Editing a nanobody against an Actinomyces iron chaperone

The target was an iron chaperone from Actinomyces, possibly just one domain of it: MTTPIDDYLAGLGEADREALEQLRSTILVVIPGATERLAYNLPAFRVAGKVLARFAAYKDHLSYFPHSGTVLAGIEPGLLEGLDHASKGTLRFGVDTPLAPELVEALIRAKAREVGLDLAPSTS

The starting nanobody, numbered sequentially, was: QVQLVETGGGLVQPGGSLRLSCTASGFIVKFLKMTWYRQAPGKQRELVAVINGGDGSTNYTDSVRGRFTISRDNTKNMVYLQMNSLKPEDTAVYYCNVGLQSSWGQGTQVTVSS

The predicted pose of the binder on its target:
Amino acid sequence: MTTPIDDYLAGLGEADREALEQLRSTILVVIPGATERLAYNLPAFRVAGKVLARFAAYKDHLSYFPHSGTVLAGIEPGLLEGLDHASKGTLRFGVDTPLAPELVEALIRAKAREVGLDLAPSTS
Amino acid sequence: QVQLVETGGGLVQPGGSLRLSCTASGFIVKFLKMTWYRQAPGKQRELVAVINGGDGSTNYTDSVRGRFTISRDNTKNMVYLQMNSLKPEDTAVYYCNVGLQSSWGQGTQVTVSS
């Protein structure tokens, strides 16, 4: 069965699709019970009615949306090193500069804390 | 739904070989670091082998280096552990894991005994 995120990714060029499939896999491992939806026509991952992760492809870059400036403030600065994160709570990245899985986990967990959800700890 | 299922364990004599398989669903294996762990009775779970996402570089704990090989088949979304020159101290339940995952699978029992 295809999801709305499957349809979104199918419409991208191969490089963008591959990079976002990598991000999608990371998100789904951190929140395996997430529902995959579109929110404002962009991929979103929901747990208990709350969006914990969002991303998009644009013409010249990819973006992850923390959905809150306080989420970014709570991230270990070393994990954000080298990323374009100064504007409006958006993390820009490219097909050759994927977001580290540890960063994606930290972003999701920070968002979960902000919205009052307790996620199961990782096995590592 | 993310799931990892380990198979391929069994009883083997010292010096023998086994290949363990890990079938992954709900995510794409090639993008993420995949790890084999093992746990012997009464002992803590220990790392055995790692295959990194992307380039597929590998690493091993010292006690298995040169004897065990971790690999993956991206078309089948599977990870393998080829175990050669097995020793009684390799007896354990073996688990496949993706480090960000919150739970462990059933594992697969490997028993090395003469």

All structures and binding effects here were computed rather than measured, and may be mistaken.

In the first trial, the binder with leucine in place of Phe31, asparagine in place of Gly99 and threonine in place of Ser102 was predicted to underperform the parent sequence, here the starting nanobody, by a wide margin. Phe31, in CDR1, had lain against the target's helical Glu18, Glu21 and Gln22. In CDR3, Gly99's backbone had hydrogen-bonded to target Ser124, and Ser102 had touched target Ala120. No reliable complex emerged, and no single edit could be blamed.

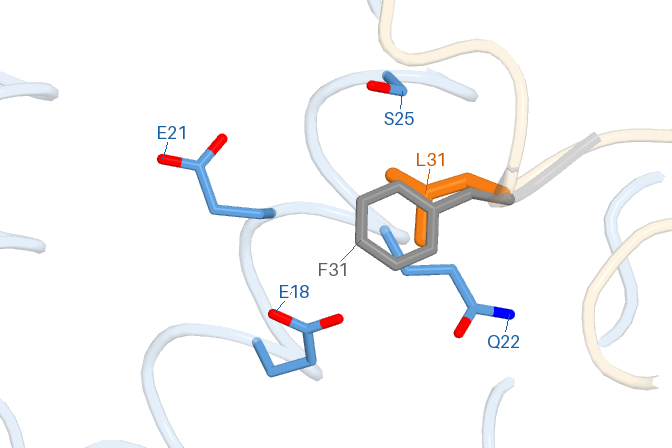
Leucine (orange) in place of Phe31 (gray), overlaid on the earlier pose near target Glu18, Glu21 and Gln22 (blue). These views use one predicted model apiece and draw its polar contacts as dashes; a bond that most other predictions lack is treated as absent in the text.

The short version for tryptophan in place of Val98, in CDR3, was much worse predicted binding. Valine had rested on target Val29, and the variant had no dependable pose. This hydrophobic contact probably left too little room for a double ring.

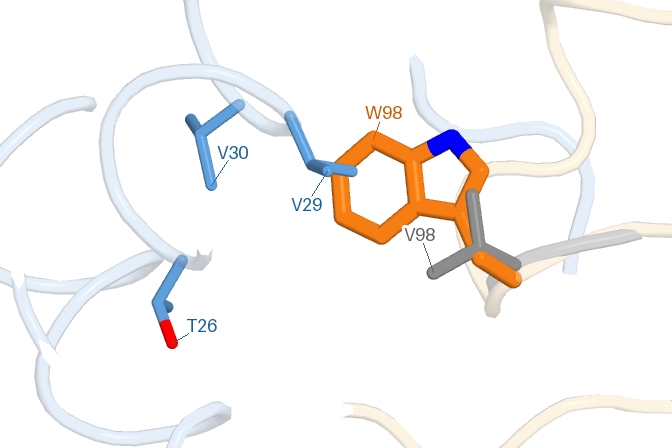
Tryptophan in place of Val98, overlaid on the earlier pose near target Thr26, Val29 and Val30.

For histidine in place of Phe31 and serine in place of Leu32, the predicted call was binding sharply down. Leu32 had covered target Ser25, Thr26 and Val29. The binding arrangement became uncertain, perhaps because both edits traded nonpolar packing surface for polar groups.

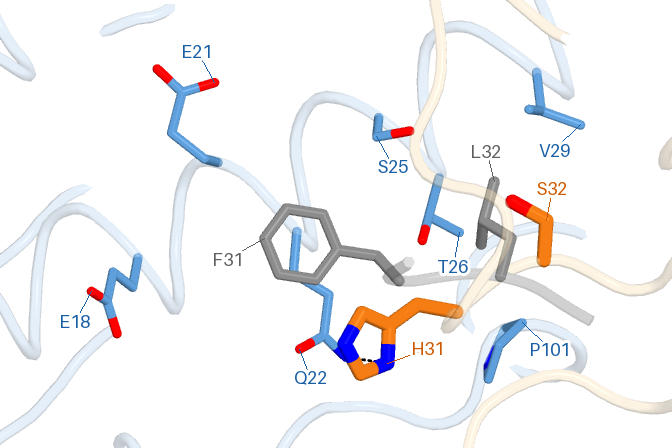
Histidine and serine in place of Phe31 and Leu32, near target Glu21, Gln22, Ser25 and Val29.

With threonine in place of Gly99, the modelled interface bound better. Glycine's backbone hydrogen bond to target Ser124 gave way to glancing contacts with that residue and Val29, which did not readily explain the gain. Thr99 entered the parent sequence.

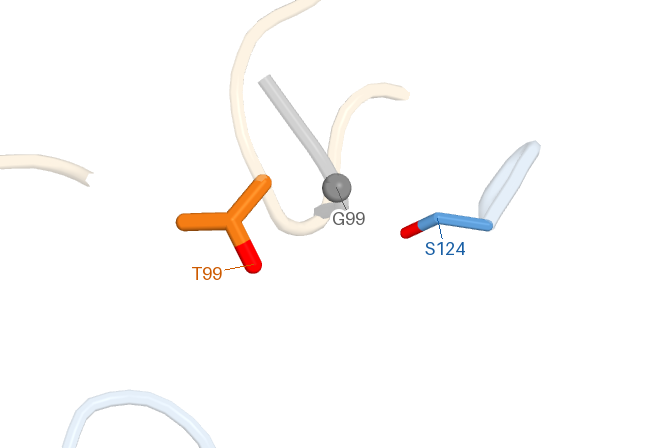
Threonine in place of Gly99, near target Ser124.

Checked computationally, tyrosine in place of Gln101 looked like a major downgrade. Glutamine's main chain had hydrogen-bonded to Thr123 in the target's tail, and the variant could not be placed reliably. Tyrosine has the same backbone groups, so its ring may have disturbed their alignment.

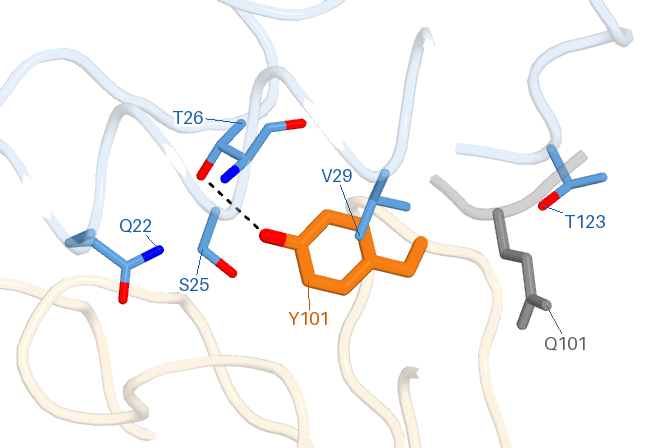
Tyrosine in place of Gln101, with target Ser25, Val29 and Thr123.

The binder with lysine in place of Ile28 and glutamate in place of Thr99 was predicted to outbind the parent sequence. Lys28 kept the backbone hydrogen bond to target Ser25 but lost isoleucine's packing on Glu21. Glu99 settled against target Pro101, though near the like-charged Glu102. A positive lysine plausibly suited the acidic helix, but the credit could not be divided. Both edits were kept.

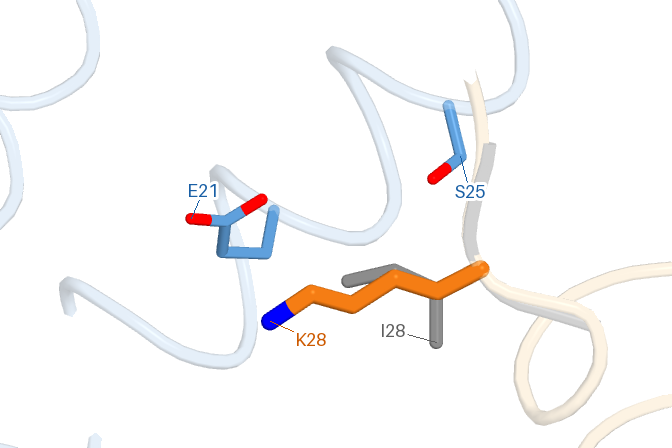
Lysine in place of Ile28, near target Glu21 and Ser25.

Tyrosine in place of Leu100 with leucine in place of Ser102 was, in short, predicted to give much weaker binding. Tyr100 kept leucine's contacts with target Val30, Pro101 and Glu105 and added Val29, while residue 102 shifted from target Ala120 to Pro121. Binder Gln101 reached target Pro32, but Asn97 lost its hydrogen bond to target Thr123, and Leu32 and Glu99 lost packing. The added bulk seemed to unsettle its neighbors.

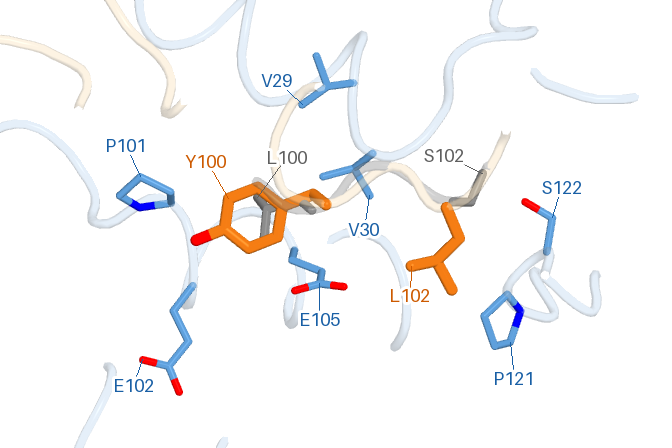
Tyrosine and leucine in place of Leu100 and Ser102, near target Val30, Pro101, Glu105 and Pro121.

The computed call for phenylalanine in place of Leu32 and tyrosine in place of Gln101 was binding far down. No convincing pose preserved Leu32's helix packing or Gln101's bonds to the target's tail. Tyr101 had already been costly alone, so this said little about Phe32.

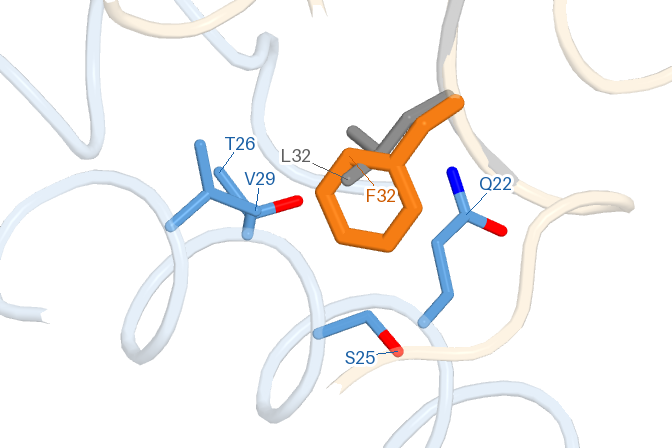
Phenylalanine in place of Leu32, overlaid on the earlier pose near target Ser25, Thr26 and Val29.

For the variant with tryptophan in place of Phe31, the interface was expected to bind worse. Tryptophan still met target Glu18 and Gln22 but lost Glu21. Phenylalanine's smaller ring apparently fitted better along the nonpolar stems of these side chains.

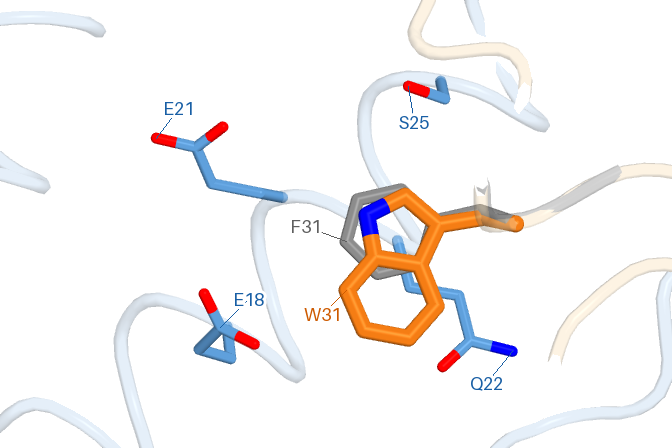
Tryptophan in place of Phe31, near target Glu18, Glu21 and Gln22.

In the computed check, tryptophan in place of Leu100 with asparagine in place of Ser102 looked like a steep downgrade. Leucine had fitted against target Val30, Pro101 and Glu105, and serine against Ala120. No trustworthy pose remained, possibly because either larger side chain crowded CDR3.

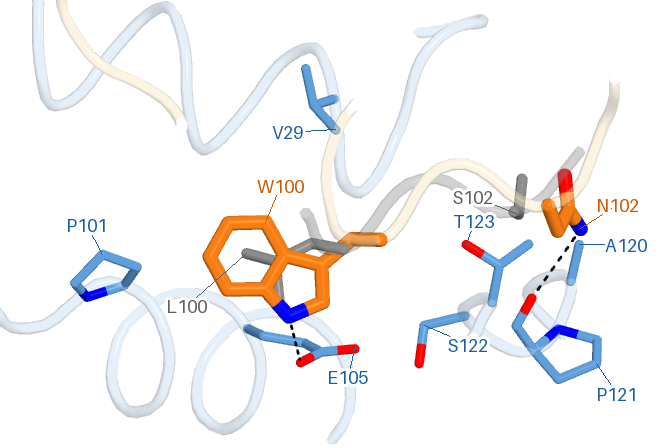
Tryptophan and asparagine in place of Leu100 and Ser102, near target Pro101, Glu105 and Ala120.

The binder with asparagine in place of Lys28, methionine in place of Phe31 and tyrosine in place of Leu100 was predicted to fall far short of the parent sequence. The edits removed a charge and a ring facing the target's acidic helix and added bulk near its Pro101. With the pose unresolved, their effects could not be separated.

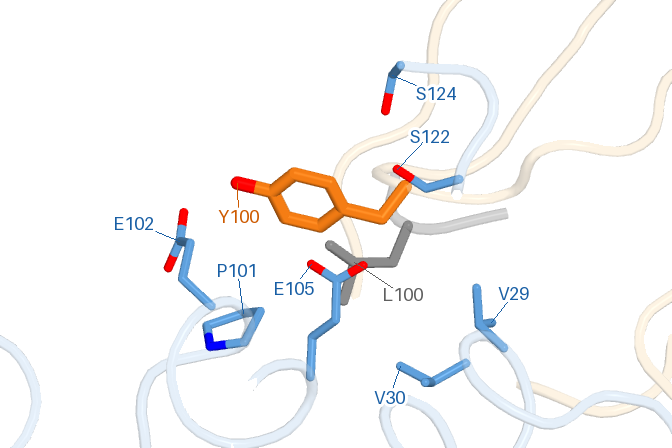
Tyrosine in place of Leu100, overlaid on the earlier pose near target Val30, Pro101 and Glu105.

The short version for leucine in place of Phe27 and methionine in place of Leu100 was far poorer expected binding. Residue 27, in CDR1, kept target Val29 but exchanged Ser25 for Leu28, while Met100 held target Pro101 and Glu105 but lost Val30. Binder Val2, Leu32 and Glu99 also lost packing, suggesting that shape mattered even among hydrophobic residues.

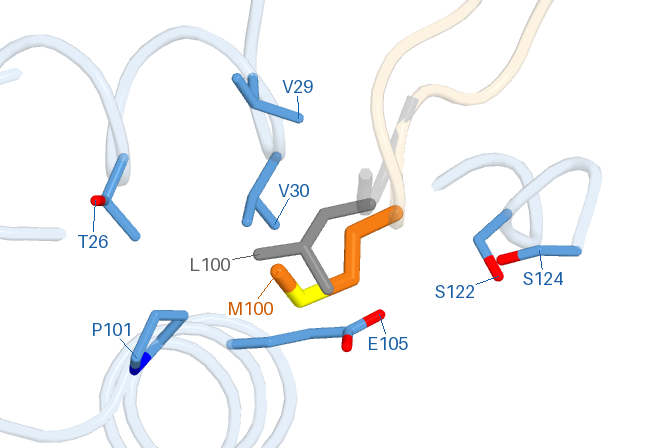
Methionine in place of Leu100, near target Val30, Pro101 and Glu105.

For tyrosine in place of Phe31, lysine in place of Leu100 and glycine in place of Gln101, predicted binding was heavily down. No credible complex formed. Added polarity at the packing positions, or a looser backbone where Gln101 had paired with target Thr123, could have been responsible.

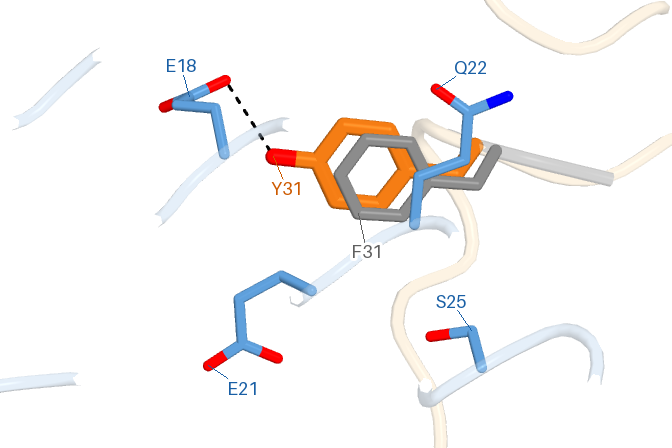
Tyrosine in place of Phe31, near target Glu18, Glu21 and Gln22.

With leucine in place of Phe27, glutamine in place of Leu32 and leucine in place of Ser102, the modelled interface bound much worse. Phe27 and Leu32 had jointly covered target Ser25 and Val29, and Ser102 had met Ala120. The pose was left in doubt, perhaps through thinner hydrophobic cover on the helix.

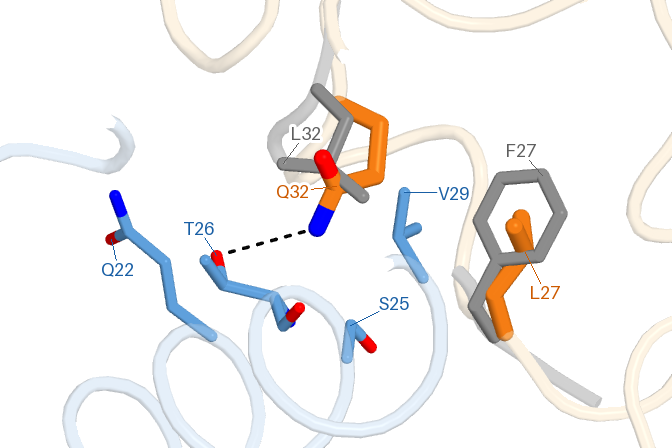
Leucine and glutamine in place of Phe27 and Leu32, near target Ser25, Thr26 and Val29.

Checked computationally, phenylalanine in place of Ser102 looked like a downgrade. The ring kept target Ala120 and also reached Pro32 and Ser122, so lost contact was not the explanation. A small polar residue may simply have suited this spot beside the tail.

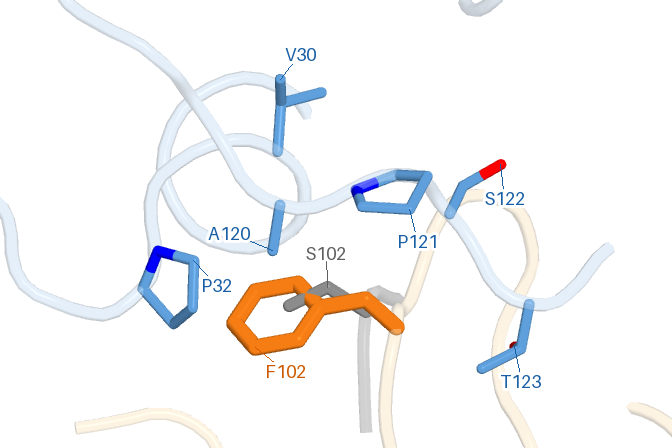
Phenylalanine in place of Ser102, near target Pro32, Ala120 and Ser122.

The binder with alanine in place of Gly26, arginine in place of Asn97 and glycine in place of Ser103 was predicted to outbind the parent sequence. Ala26, like glycine, only grazed target Leu28. Arg97 kept the hydrogen bond to target Thr123 and also lay against Ser124, while Gly103 turned a faint contact with Thr123 into a backbone hydrogen bond. A closer hold on the tail may have outweighed packing lost by binder Val2, Leu32 and Leu100. All three edits were carried forward, their individual shares unknown.

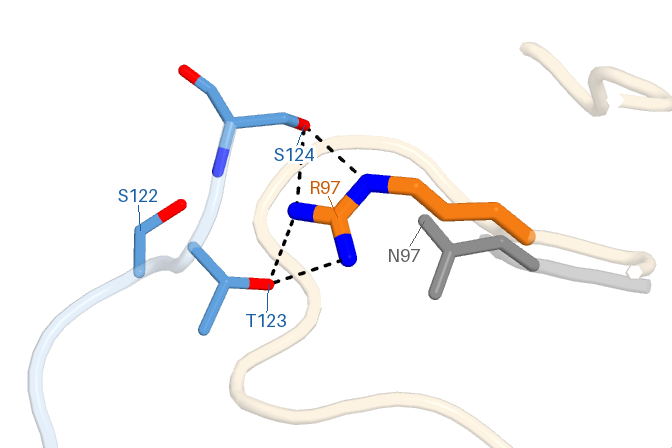
Arginine in place of Asn97, near target Thr123 and Ser124.

Glycine in place of Lys28 with isoleucine in place of Arg97 came down to a prediction of much worse binding. In the parent sequence, Lys28 now formed a salt bridge with target Glu21, and Arg97 hydrogen-bonded to target Thr123. Neither new side chain could do such polar work, and no firm pose emerged.

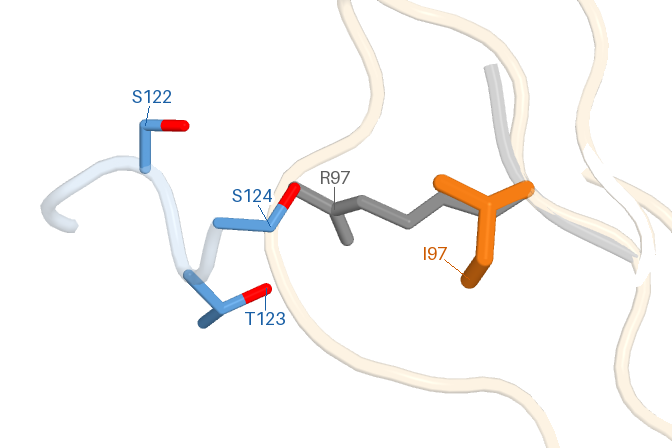
Isoleucine in place of Arg97, overlaid on the earlier pose near target Thr123 and Ser124.

The computed call for leucine in place of Phe27, on its own, was binding sharply down. Leucine again kept target Val29 and swapped Ser25 for Leu28. The binder also lost Lys28's salt bridge, Leu32's contact with target Thr26 and Glu99's with target Pro101. The ring therefore seemed to help position the wider interface.

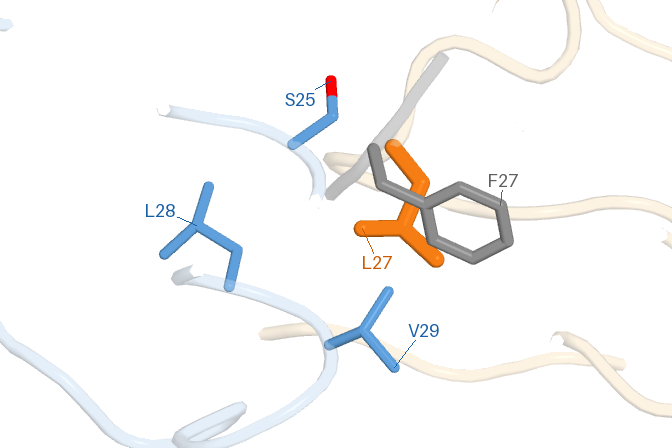
Leucine in place of Phe27, near target Ser25, Leu28 and Val29.

The best design carried Ala26, Lys28, Arg97, Glu99 and Gly103, had a confidently modelled interface, and was predicted to bind far better than the start: QVQLVETGGGLVQPGGSLRLSCTASAFKVKFLKMTWYRQAPGKQRELVAVINGGDGSTNYTDSVRGRFTISRDNTKNMVYLQMNSLKPEDTAVYYCRVELQSGWGQGTQVTVSS

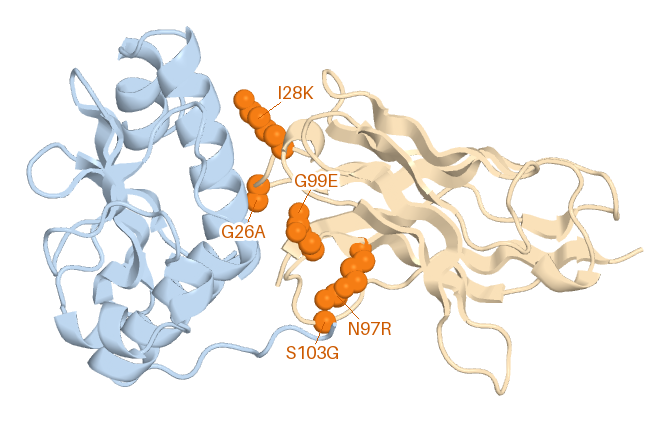
The final complex, with the target pale blue, the binder pale orange and the changed side chains as orange spheres.

Against the target's helix from Glu18 to Val30, the predictions favored closely fitted nonpolar side chains: phenylalanine at binder positions 27 and 31, valine at 98 and, less directly tested, leucine at 32. Binder Lys28 and the unedited Lys30 supplied positive charge for target Glu21 and Glu18, while Glu99 and Leu100 covered target Pro101, with Leu100 also meeting Glu105. At the target's tail, the favored design offered hydrogen bonds to Thr123 from Arg97 and the backbones of Gln101 and Gly103, with a small Ser102 beside target Ala120.

The predictions argued against shrinking Phe27, enlarging Phe31 or Val98, and placing aromatic rings at binder positions 101 or 102. Every replacement of Leu32 or Leu100 also fared poorly, though always alongside other edits. Extra contacts alone did not ensure better predicted binding.